The target is a bacterial acid phosphatase of the HAD family. The site considered here combined a helical surface, a short strand and the loops beside them, and the binder was a 68-residue helical miniprotein. All structures and binding outcomes described below came from computation, and none was measured.

Target sequence: MHKAVIFDIDGTLADSRHRLQYIEQQPKQWDKFFSESLKDRYIPAVYNEYKKHKKAGNKIMILTGRPEVQRTITEEWLYKKDIRYDELYMCPNKLTNTPQHEVKEAVILSLILQYKLIAAYDDNELMKPIYNRLNIPFFLVQNNKIKE

Starting binder sequence: SISLPNLITIIVVIMIRFIKKLRKKGYPFTEGELRELIKIVFKETGSKDTKKIERVYRKNAKVYLAHL

The target's helical surface offered the nonpolar A106, L109, I112 and L113, with E102, E105 and R133 nearby. A loop carried P92, K94 and L95, and E68, R71, E87 and Y89 lay to one side. The binder's first helix ran across the loop and helical surface, while its third rested mainly on the latter. Each variant was compared with the reference, the best design so far, which was initially the starting binder. All substitutions were in the binder.

The first variant, I2R, replaced a loop isoleucine that lay against target K94. Its predicted effect was strongly negative, and no reliable binding pose emerged. Placing one positive charge beside another may have been costly in this sequence context.

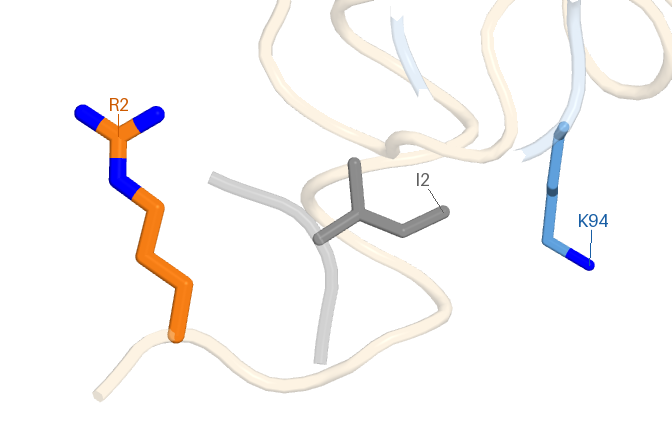
I2R overlaid on the reference pose near target K94, with the old side chain gray, the new one orange and target residues blue. Only one of the repeated predictions is pictured each time, with dashes for its possible hydrogen bonds; a bond that most other predictions lack is treated as absent in the text.

R17W/E44T/L68K altered an arginine paired with target E102, a second-helix glutamate hydrogen-bonded to the backbone of target K94, and the terminal leucine, which grazed target R133. The predicted effect was again strongly negative, with the binder's placement uncertain. Tryptophan cannot form a salt bridge, a plausible liability, though the three changes could not be separated.

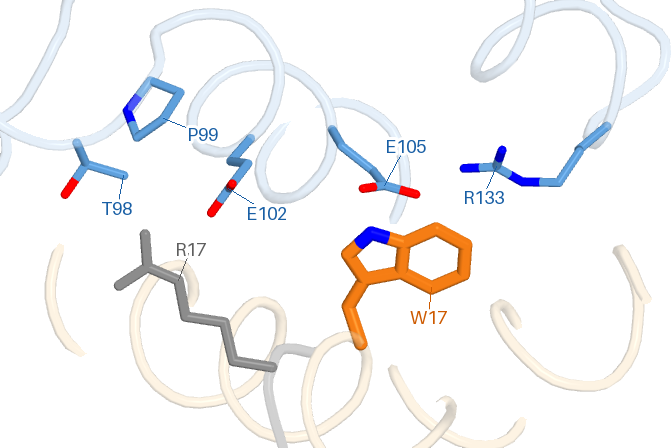
R17W overlaid on the reference pose near target T98, E102 and E105.

In I16F/R17K/V63Y, the same arginine changed along with two nonpolar residues: I16, against target E105, A106 and L109, and V63, against target I112 and L113. The predicted effect was negative, and the pose was unresolved. Lysine preserved the charge, but its shorter reach or the bulk of two aromatic rings may have spoiled the fit.

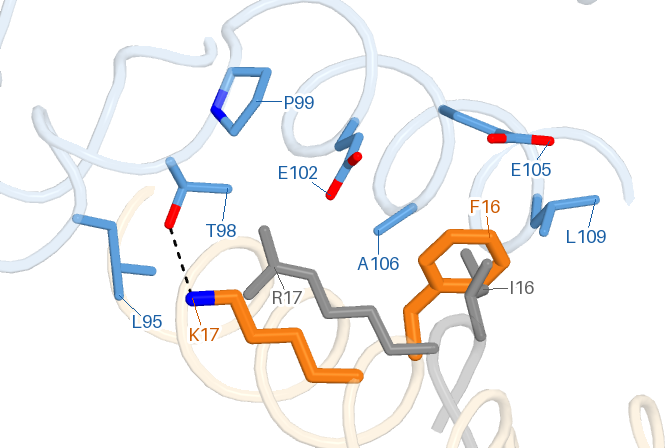
I16F and R17K near target E102, E105, A106 and L109.

P5R replaced a first-helix proline that had no lasting contact with the target. This too had a negative predicted effect. Without a dependable pose, there were no contacts to explain it.

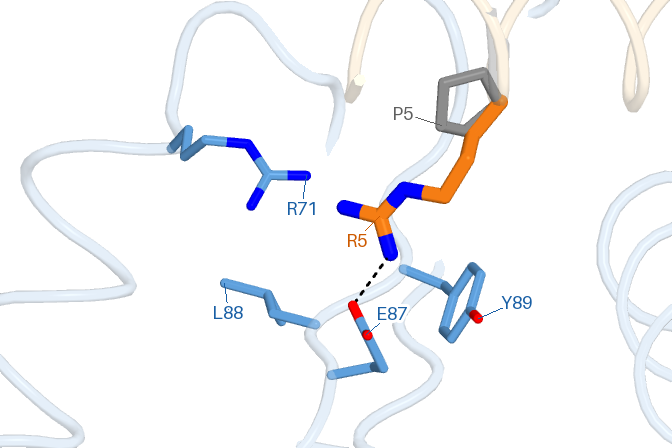
P5R near target R71, E87 and Y89.

N6Q/K20P/L68Y changed an asparagine resting on target E68 and P92, a lysine close to the like charge of target R133, and the terminal leucine. The result was a large negative predicted effect and no settled pose. Proline lacks the backbone hydrogen that a helix needs, so K20P may have distorted the first helix.

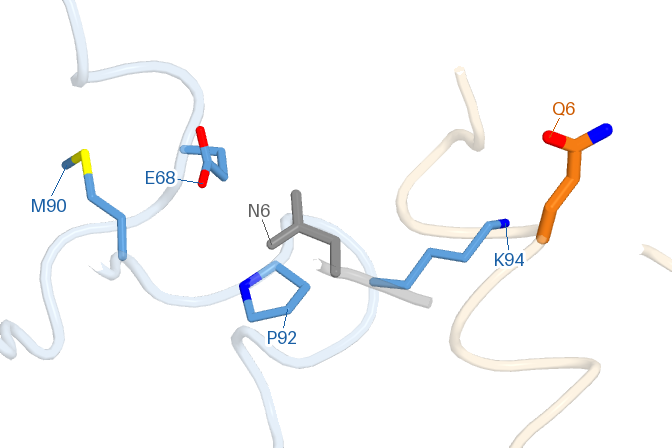
N6Q overlaid on the reference pose near target E68, P92 and K94.

N6S/I16T/K20M revisited positions 6 and 20 and altered the isoleucine lying on target A106 and L109. The predicted effect was strongly negative, and the complex was poorly defined. Any relief from removing the charge near target R133 may have been outweighed by the smaller side chains at 6 and 16.

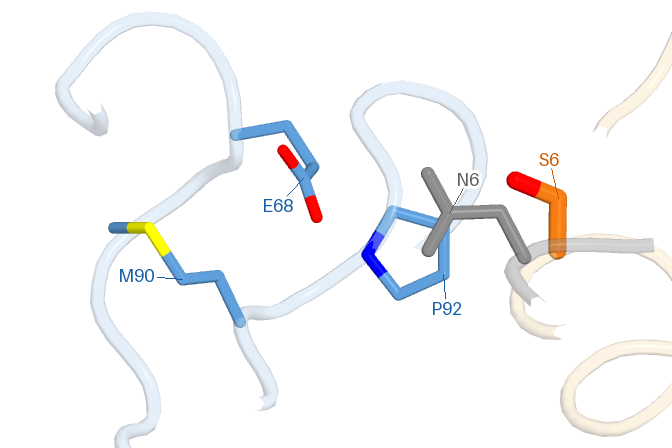
N6S overlaid on the reference pose near target E68 and P92.

I16Q/E44V/L68N replaced that isoleucine, the glutamate bonded to target K94, and the leucine near target R133. Once more the predicted effect was strongly negative, without a credible pose. Aromatic and polar replacements at 16 had all accompanied losses, suggesting that an aliphatic side chain suited this spot, although none was tested alone.

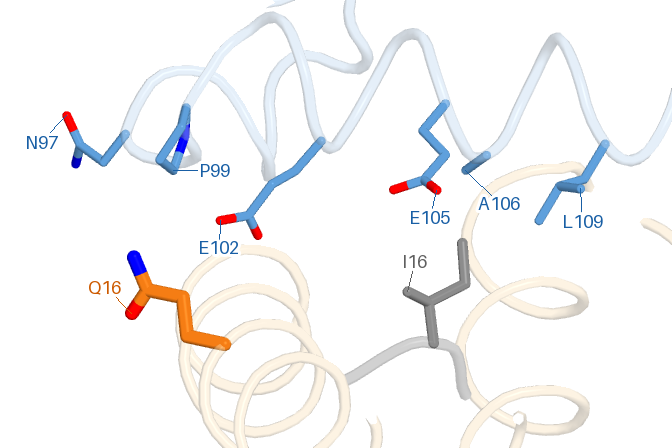
I16Q overlaid on the reference pose near target E105, A106 and L109.

N6E/I10E/N60Y changed N6, on target E68 and P92; I10, on target P92 and L95; and the third-helix N60, which only brushed target L109, S110 and L113. The predicted effect was positive, and this variant became the reference. Binder Y60 now packed against all three of those residues, plausibly because its ring filled space that asparagine could not. Binder E10 added contact with target K94, a complementary charge, while E6 kept its packing despite the like charge of target E68. Binder I16 lost target A106, and E44 lost its hydrogen bond. No single substitution could be credited.

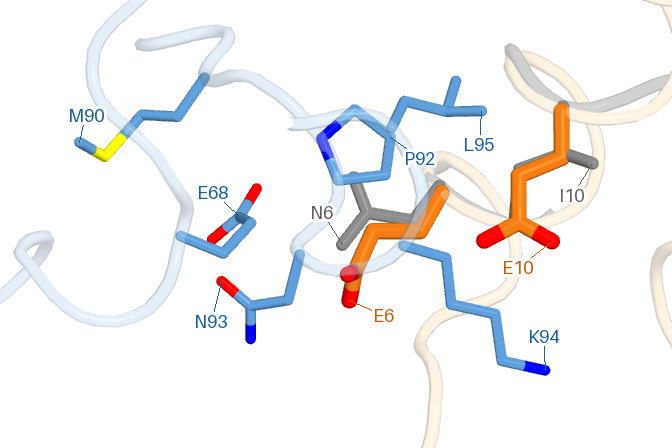
I10E and N6E near target E68, P92, K94 and L95.

T9F replaced a first-helix threonine that sat against target P92. On its own it had a strongly negative predicted effect and left no trustworthy pose. The space there was probably too tight for a phenyl ring.

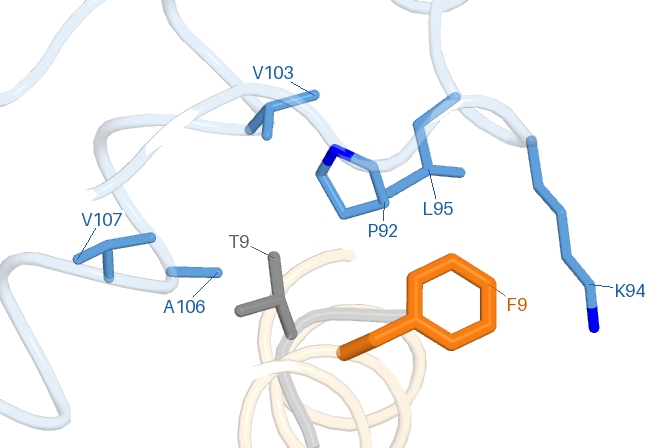
T9F near target P92, L95, V103 and A106.

I2R was then tried in the new reference, where I2 no longer touched the target consistently. This time the predicted effect was positive, and the substitution was kept. Binder R2 lay against target K94 despite their shared charge, so the contact did not readily explain the gain. The newly introduced glutamates may have offset the repulsion, which would fit the opposite result in the starting sequence.

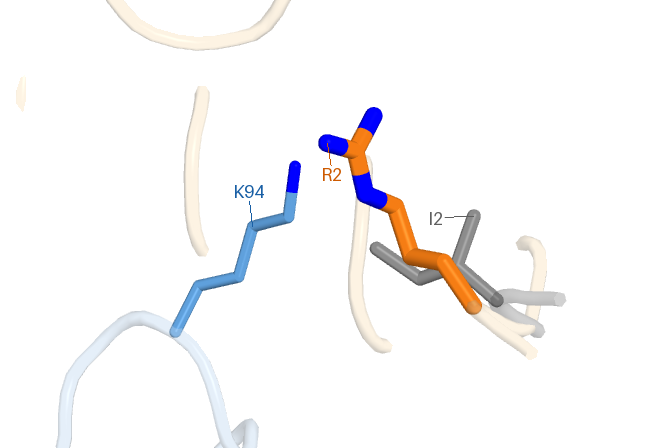
I2R beside target K94.

P5R/V12I/E33S combined changes at two residues without steady target contacts, P5 and the second-helix E33, with one at V12, which rested on target A106. A large positive predicted effect made this the reference. Binder R5 packed on target Y89, albeit near the positive R71, and I12 reached target S110 as well as A106, while S33 stayed clear of the interface. Binder V63 gained contact with target L109 as I16 lost it. Broader packing at 5 and 12 probably helped, but P5R alone had been unfavorable earlier, so its value apparently depended on context, if it contributed at all.

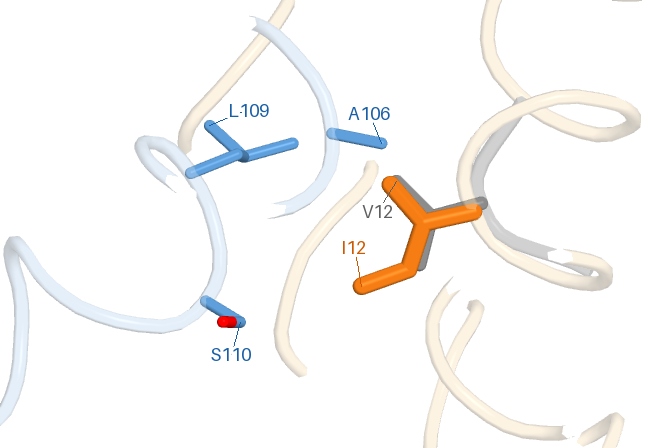
V12I beside target A106, L109 and S110.

R5F/I12N/V63K altered the arginine on target Y89, the isoleucine on target A106 and S110, and the valine on target L109, I112 and L113. The predicted effect was strongly negative. Binder F5 packed on target Y89 and V107, and N12 hydrogen-bonded to target S110 and the A106 backbone, but K63 made no lasting contact. Several contacts with the target loop also disappeared. The new hydrogen bonds, which must compete with water, seemingly could not repay the lost nonpolar packing.

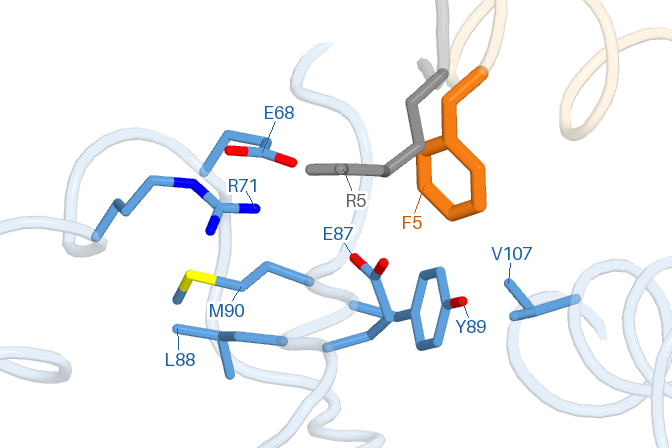
R5F near target R71, E87, Y89 and V107.

E6H/E10L/V13I changed three residues facing the target loop. Binder E6 touched target E68 and P92 and hydrogen-bonded to the N93 backbone, E10 lay on target P92, K94 and L95, and V13 met target L95. The predicted effect was sharply negative, and no pose was well supported. Removing both acids may have left binder R2 and target K94 without countercharges, although crowding at 13 was also possible.

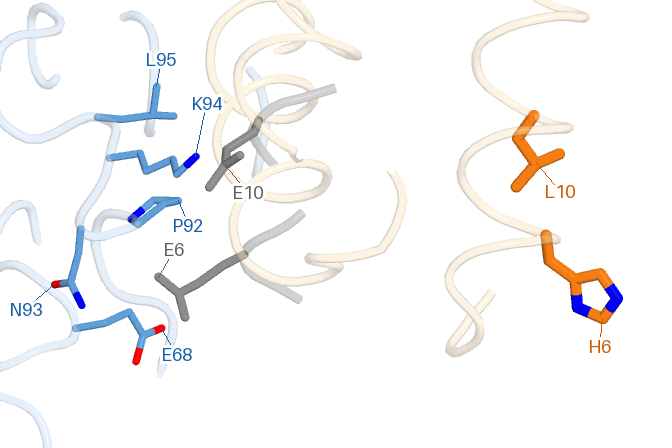
E6H and E10L overlaid on the reference pose near target E68, P92, N93 and K94.

F29Y added a hydroxyl to a loop residue with no steady target contact. The predicted effect was neutral, and the reference stood. The tyrosine likewise stayed off the target, though binder I16 regained contact with target L109.

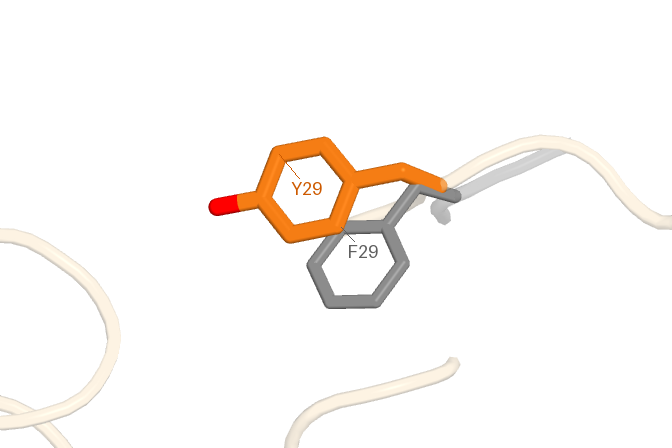
F29Y, with no target residue close enough to be drawn.

Y57L replaced a third-helix tyrosine that also lay outside the interface. Its predicted effect was positive, and it was carried forward. The leucine made no steady target contact, but binder I12 and I16 both gained packing on target L109. Meanwhile, binder E6 lost its bond to target N93, E10 lost target P92, and Y60 lost target L113. The benefit was presumably indirect, perhaps a small adjustment of the binder's helices.

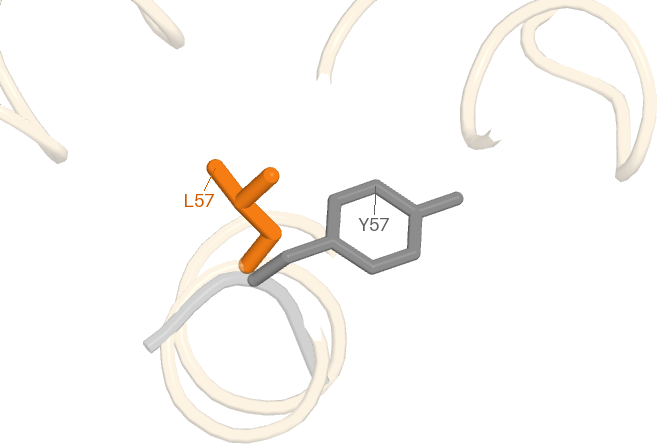
Y57L, with no target residue near enough to appear.

G32D changed a second-helix glycine that did not engage the target. The predicted effect was negligible, so the glycine was retained. Aspartate was equally uninvolved, which probably explained the tolerance.

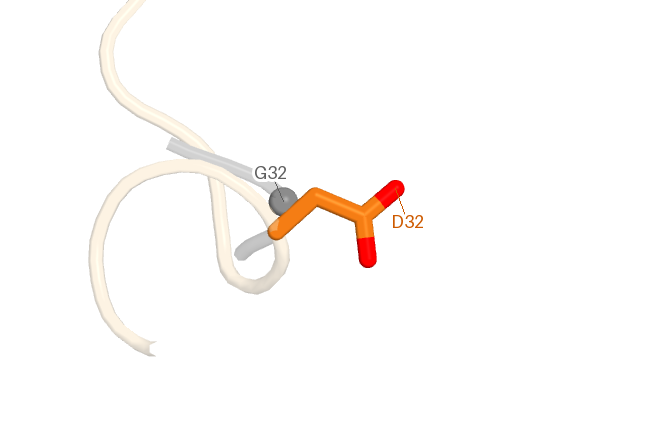
G32D, with no target residue within drawing range.

Y27E replaced another loop residue lacking steady target contact. The predicted outcome was essentially unchanged, and the substitution was not adopted. The glutamate stayed away from the target, while binder V63 took over from I16 in touching target L109.

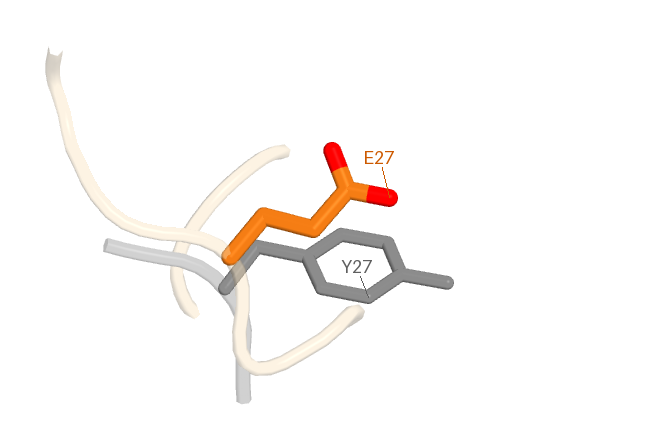
Y27E, with no nearby target residue to show.

R2Y/E6D/I12E changed the arginine near target K94, the glutamate on target E68 and P92, and the isoleucine spanning target A106, L109 and S110. The predicted effect was strongly negative. Binder Y2 packed on target K94, while the shorter D6 stayed near the charge of target E68 without packing on it. Binder E12 hydrogen-bonded to target S110 but lost L109. Elsewhere, binder K20 gained a salt bridge to target E105 and Y60 a hydrogen bond to target S110, while R17 lost its hydrogen bond to target T98. As with asparagine, a polar group at 12 probably suited this largely nonpolar patch poorly.

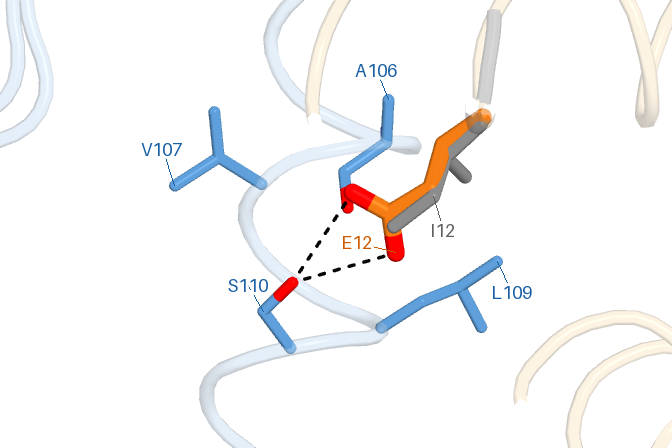
I12E beside target A106, V107, L109 and S110.

The best design overall was the reference established by Y57L, carrying I2R/P5R/N6E/I10E/V12I/E33S/Y57L/N60Y. Its predicted improvement over the start was large, and its interface was modelled with confidence.

Final binder sequence: SRSLRELITEIIVIMIRFIKKLRKKGYPFTEGSLRELIKIVFKETGSKDTKKIERVLRKYAKVYLAHL

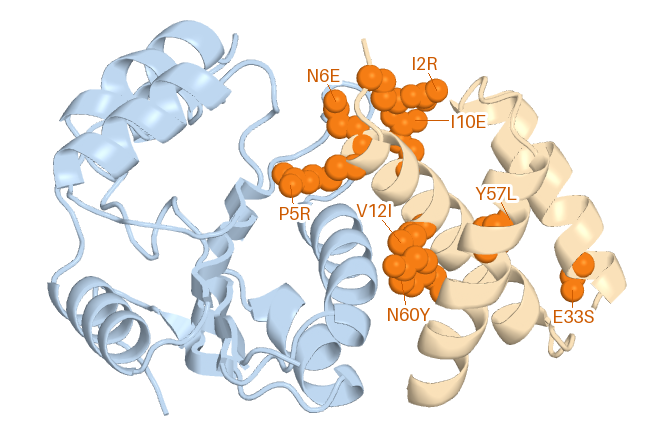
The final complex, with the target pale blue, the binder pale orange and side chains that differ from the start as orange spheres.

The predictions favored nonpolar coverage of the target's helical surface around L109. Binder I12 and I16 supplied it from the first helix, and Y60, V63 and Y64 from the third, with K59 on target L113 and H67 on target L134. Along the target loop, they favored compact side chains at binder positions 9 and 13 and glutamates at 6 and 10. Arginines served the edges: R17 paired with target E102 and hydrogen-bonded to T98, while R5 lay on target Y89 and, in the final model, formed a salt bridge with E87. Arginine at 2 or 5 appeared in improved designs only once the two glutamates and Y60 were present.

The clearest thing to avoid was a bulky ring at binder position 9. Variants with polar residues at 12 or 16, lysine or tyrosine at 63, proline at 20, or a replacement for R17 were also disfavored, though always alongside other changes. Positions 27, 29 and 32 tolerated the substitutions tried, whereas leucine was preferred to tyrosine at 57 even without touching the target.